Nanobody mutations against a ubiquitin-like domain

The target, a ubiquitin-like domain-containing protein from Eubacteriales, poses a mixed chemical problem. The site spans a helix and a neighbouring strand, where glutamates lie among aliphatic and aromatic side chains. A binder has to cover the nonpolar surface while leaving the charged groups with either partners or water.

Target sequence: MIMVDVTVPSVGRQYNFSLEEQTPISLLIAEISEVICQKEGCRLDGDSQNLHMCSRDRQCILSGGATLSQYGIENGAQLILV

Starting nanobody (VHH): QVQLVESGGALVQPGGSLRLSCAASGFTLSNYAMRWYRQAPGKEREWVAGITARSGYTSYEDSVKGRFTISRDDARNTVYLQMNSLKPEDTAVYYCAKINSFLDSGEFAYWGQGTQVTVSS

All structures and effects on binding described here are computed predictions, and none has been measured at the bench. Residues are numbered sequentially along each chain, without an antibody numbering scheme. Each mutant is built on and compared with the running best, initially the starting design.

Mutant 1. S55I, in CDR2, underperforms by a wide margin in silico. Binder Ser55 has a backbone-mediated hydrogen bond with target Glu34, whereas the mutant cannot be placed reliably on the target. A bulky, β-branched side chain may disturb the loop shape that this bond needs. Serine stays.

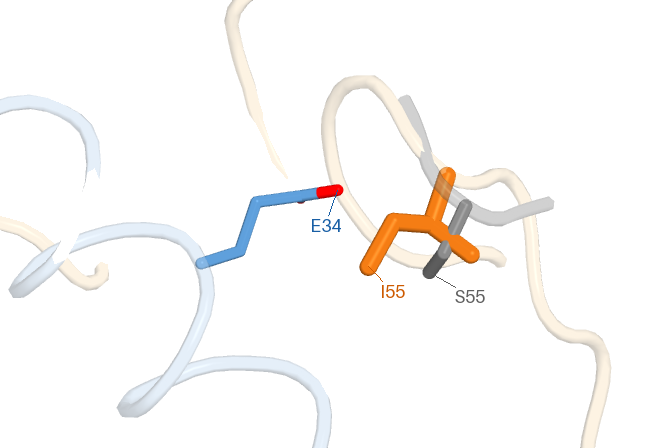
S55I beside target Glu34, with the mutant laid onto the earlier pose, the old side chain in gray, the new one in orange and the target in blue. Throughout, dashed lines are the polar contacts of just the one model drawn; some don't hold up in repeat predictions, and the text doesn't count them.

Mutant 2. G50P, at the start of CDR2, is predicted to be very harmful. Binder Gly50 only grazes target Leu27, so its contacts say little about why proline leaves the binding mode uncertain. Proline removes a backbone NH and restricts the chain, which could distort the nanobody's own strand.

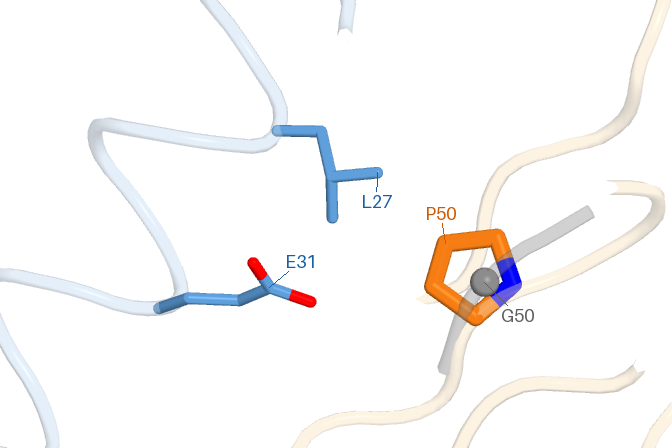
G50P with target Leu27 and Glu31.

Mutant 3. T52P, also in CDR2, badly underperforms the running best in silico. Binder Thr52 rests against Ala30 and Glu31 on the target helix, and with proline no dependable complex emerges. The ring probably bends the backbone that holds this small side chain against the helix.

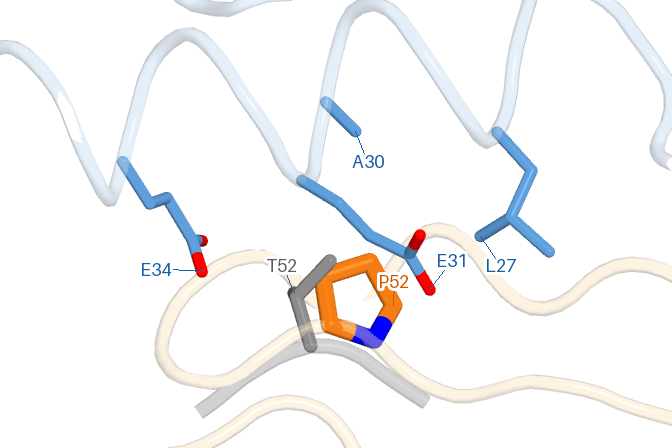
T52P with target Leu27, Ala30, Glu31 and Glu34.

Mutant 4. F102I, in CDR3, is predicted to be severely harmful. Binder Phe102 lies between the target's strand and helix, touching Phe17, Leu19, Glu31 and Val35, while its backbone hydrogen-bonds to that of Ser18. The mutant has no trustworthy placement. Isoleucine is also hydrophobic, so the reach and flat face of an aromatic ring seem to matter here.

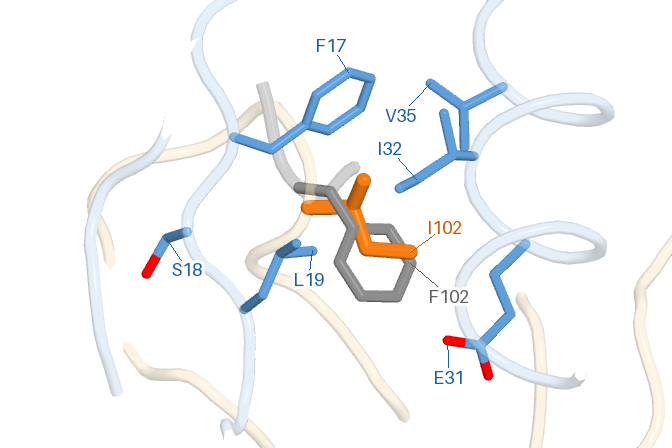
F102I among target Phe17, Ser18, Leu19, Glu31, Ile32 and Val35.

Mutant 5. With S59H, in CDR2, the design underperforms heavily in silico. Binder Ser59 sits against target Leu27, and histidine leaves the docking unresolved. Since binder Trp47 and Tyr57 also gather around that leucine, there may be no room for an imidazole ring.

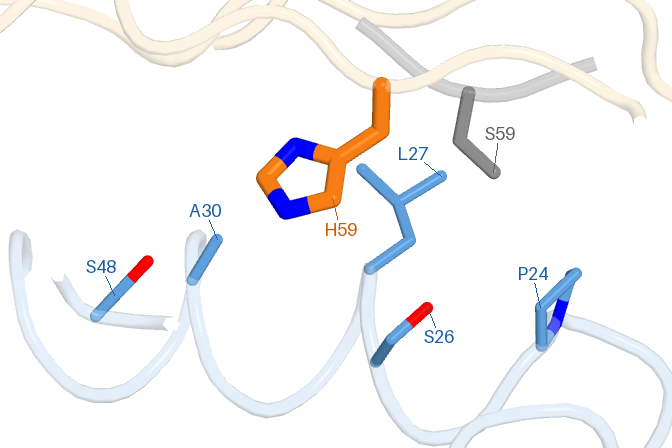
S59H near target Pro24, Ser26, Leu27 and Ala30.

Mutant 6. F102W is predicted to be harmless but brings no gain. The indole keeps target Phe17 and Val35 and exchanges Leu19 and Glu31 for Tyr15 and Lys39. The backbone bond to target Ser18 passes to binder Ser101, and binder Leu103 now touches Ser18 too. CDR3 apparently shifts to accommodate a larger ring, consistent with a preference for aromatic shape. The running best keeps phenylalanine.

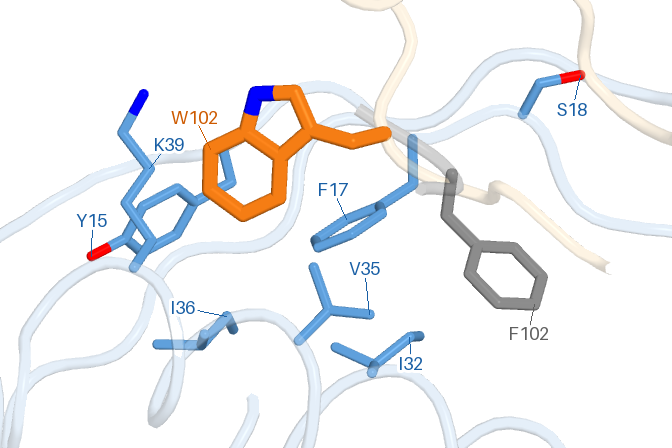
F102W among target Tyr15, Phe17, Ser18, Val35 and Lys39.

Mutant 7. A53R, in CDR2, is strongly harmful according to the prediction. Binder Ala53 engages target Glu34 through a backbone hydrogen bond. Arginine might seem a natural partner for that acid, yet the mutant finds no convincing pose. Its bulk may prevent the loop from approaching the helix closely.

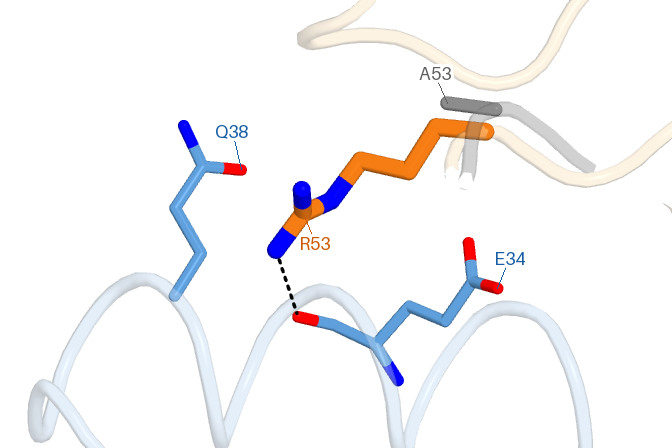
A53R with target Glu34 and Gln38.

Mutant 8. R35N, in CDR1, underperforms drastically in silico. Binder Arg35 forms salt bridges with target Glu20 and Glu31, and without it the complex is poorly defined. Asparagine is neutral and much shorter, so it presumably can neither span these carboxylates nor offset their charge.

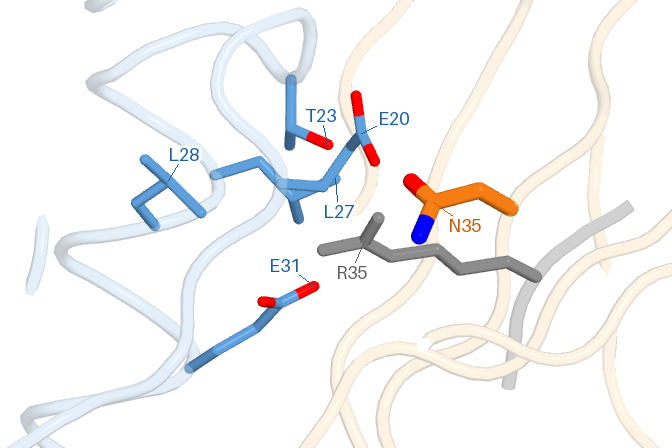
R35N with target Glu20, Thr23, Leu27, Leu28 and Glu31.

Mutant 9. Y57T, in CDR2, is predicted to do great harm. Binder Tyr57 hydrogen-bonds to target Ser26 and lies across Ser26, Leu27, Ala30 and Gln49. No reliable arrangement is found with threonine, which retains a hydroxyl but is probably too short to cover this end of the helix.

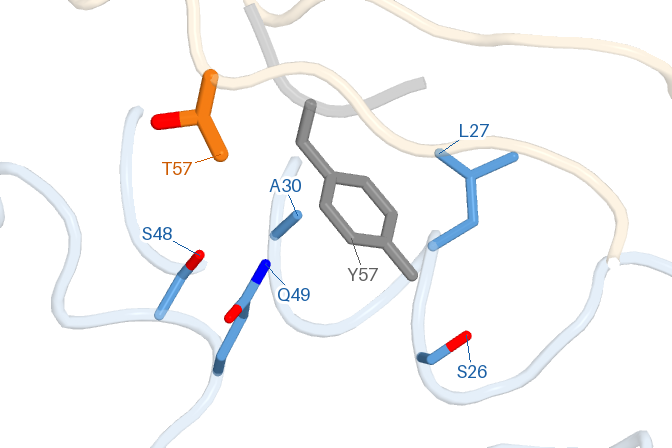
Y57T near target Ser26, Leu27, Ala30 and Gln49.

Mutant 10. Y57F performs about level with the running best in silico. Phenylalanine gives up the hydrogen bond to target Ser26 but covers the same residues, and binder Leu103 picks up target Lys39. Read alongside Y57T, this suggests that the ring matters much more than the hydroxyl. The starting design remains the running best.

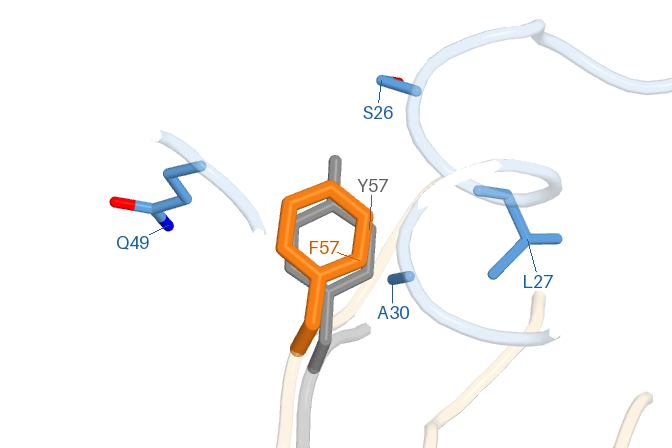
Y57F with target Ser26, Leu27, Ala30 and Gln49.

Mutant 11. S101M, in CDR3, outperforms the running best in silico. Binder Ser101 only brushes target Phe17 and Val35, while methionine settles against Phe17, Glu31 and Ile32 and pairs its backbone with that of Ser18. Binder Leu103 gains a backbone-to-backbone bond with target Asn16 and a contact with Ser18, although binder Ala33 loses touch with target Glu31. The benefit plausibly comes from filling nonpolar space between strand and helix while pairing CDR3 more fully with the strand. S101M is carried forward.

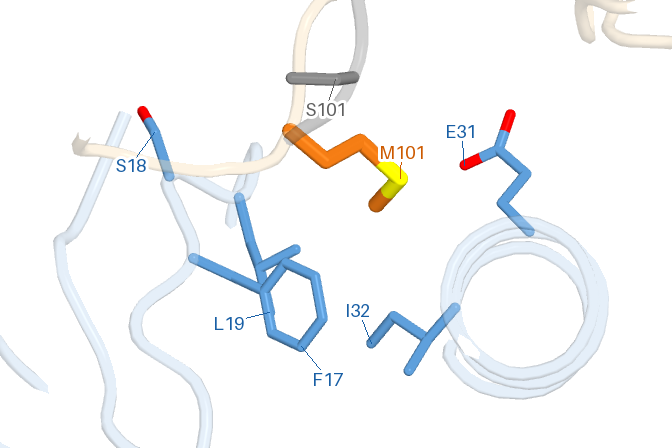
S101M among target Phe17, Ser18, Leu19, Glu31 and Ile32.

Mutant 12. M101P, at the same position, is predicted to be helpful. Proline keeps target Phe17, Ile32 and the backbone bond to Ser18, and touches Val35 in place of Glu31. Binder Leu103 loses its contact with target Ser18. Proline has no NH to donate, but its carbonyl can still accept a hydrogen bond. Like methionine it offers nonpolar surface that serine lacks, and it may also hold the loop in a shape suited to pairing. Pro101 enters the running best.

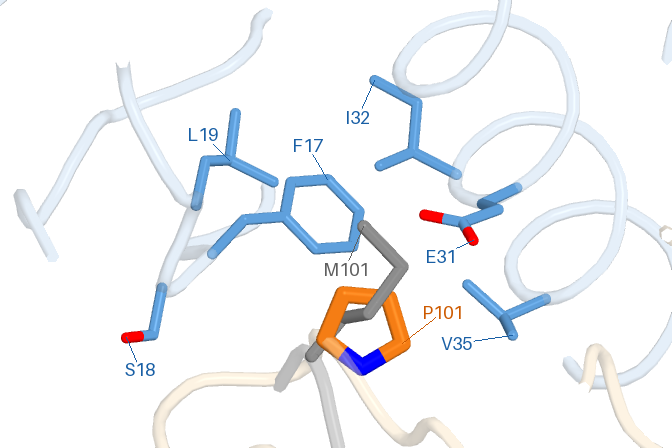
M101P among target Phe17, Ser18, Glu31, Ile32 and Val35.

Mutant 13. F108L, further along CDR3, underperforms in silico. Binder Phe108 leans on target Met1, Ser18 and Glu20, whereas leucine makes no persistent contact with the target. The smaller side chain seems unable to reach this patch. Contacts gained in CDR2, from Ser55 to target Glu34 and from Tyr57 to target Gln49, do not compensate, and Phe108 stays.

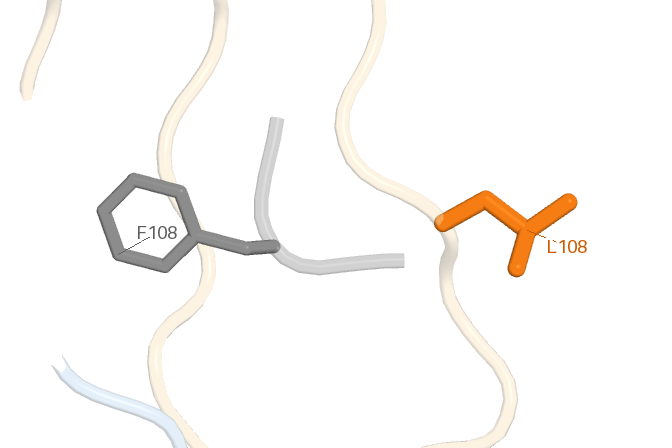
F108L, with the old binder laid onto the new pose and no target residue near enough to draw.

Mutant 14. F102Y is predicted to be harmful. In the running best, binder Phe102 now touches target Tyr15, Phe17, Val35 and Lys39. Tyrosine loses Tyr15 and adds a hydrogen bond to the backbone of Val35, with the same CDR2 gains seen for F108L. Satisfying the hydroxyl may pull the ring from its preferred seat, or the bond may fail to repay the cost of shedding water. Phenylalanine is retained.

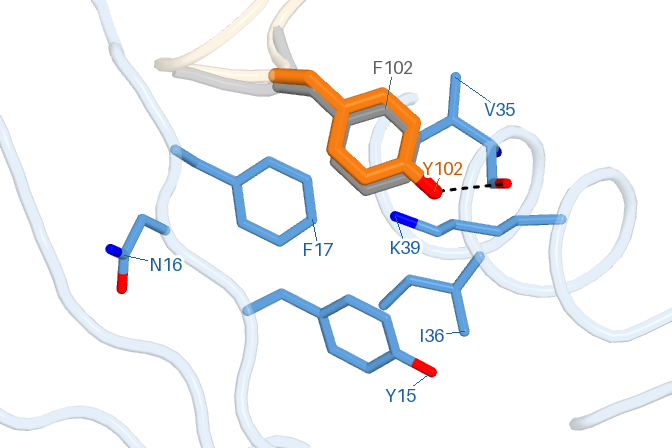
F102Y among target Tyr15, Phe17, Val35 and Lys39.

Mutant 15. N31F, in CDR1, makes no appreciable difference in silico. Either residue forms a backbone hydrogen bond with target Gln38, and the mutant also shows binder Tyr57 touching target Gln49. An interaction made through the main chain would explain why such different side chains are tolerated. The running best keeps Asn31.

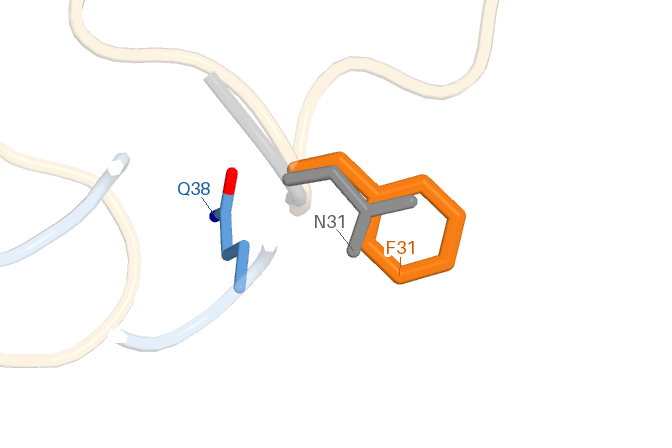
N31F beside target Gln38.

Mutant 16. With A33N, in CDR1, the design outperforms the running best in silico. Binder Ala33 simply touches target Glu31 in the current complex. Asparagine keeps that contact, hydrogen-bonds to the Glu31 backbone and extends to Glu34. In CDR2, Ala53 and Arg54 give up their backbone bonds to target Glu34, with Ala53 now resting against it and Arg54 forming a salt bridge. The gain may come from the amide's own bond, this rearrangement, or both. A33N is kept.

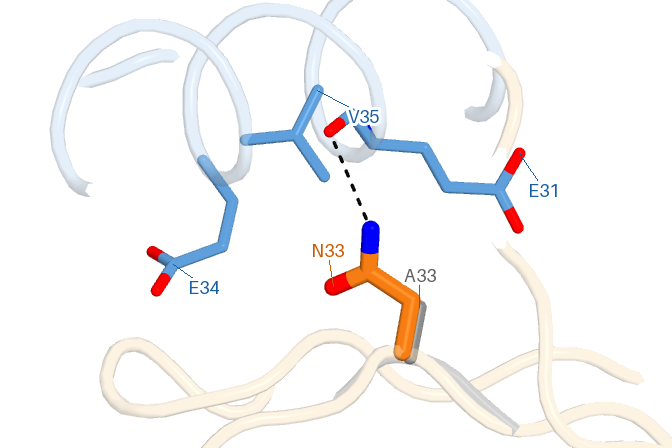
A33N with target Glu31, Glu34 and Val35.

The best design overall carries A33N and S101P relative to the start, which it far outperforms in silico, and its interface is predicted with confidence.

Final sequence: QVQLVESGGALVQPGGSLRLSCAASGFTLSNYNMRWYRQAPGKEREWVAGITARSGYTSYEDSVKGRFTISRDDARNTVYLQMNSLKPEDTAVYYCAKINPFLDSGEFAYWGQGTQVTVSS

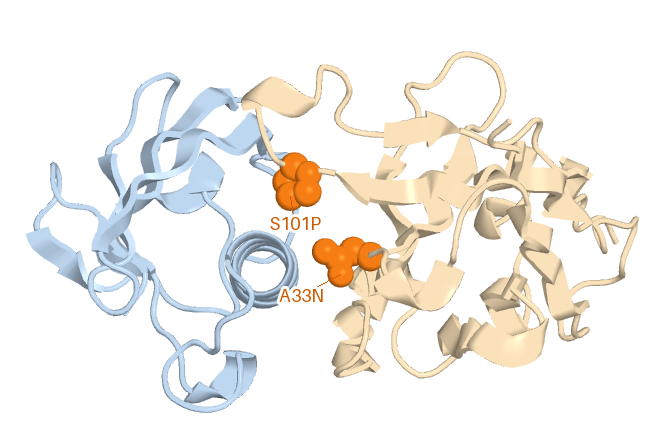
The whole final complex, with the target in pale blue, the binder in pale orange and the side chains that differ from the start as orange spheres.

Along the target's strand, the predictions favor a CDR3 that pairs backbone to backbone with Asn16 and Ser18 while covering the nonpolar surface around Phe17 and Val35. Binder position 101 does best with proline, followed by methionine and then serine. Position 102 suits phenylalanine, with tryptophan tolerated in the starting background, and position 108 benefits from phenylalanine's reach.

Around the helix and the loop before it, they favor binder Arg35 between target Glu20 and Glu31, asparagine at binder position 33, and an aromatic ring at 57 over target Leu27 and Ala30. Framework Tyr37 and Trp47 also contact the target, though neither is varied here, and binder position 31 appears permissive.

The predictions argue against proline at binder positions 50 and 52, bulky replacements for the small residues at 53, 55 and 59, and a short neutral residue at 35. They also disfavor losing the rings at 57, 102 and 108, or adding a hydroxyl to the ring at 102.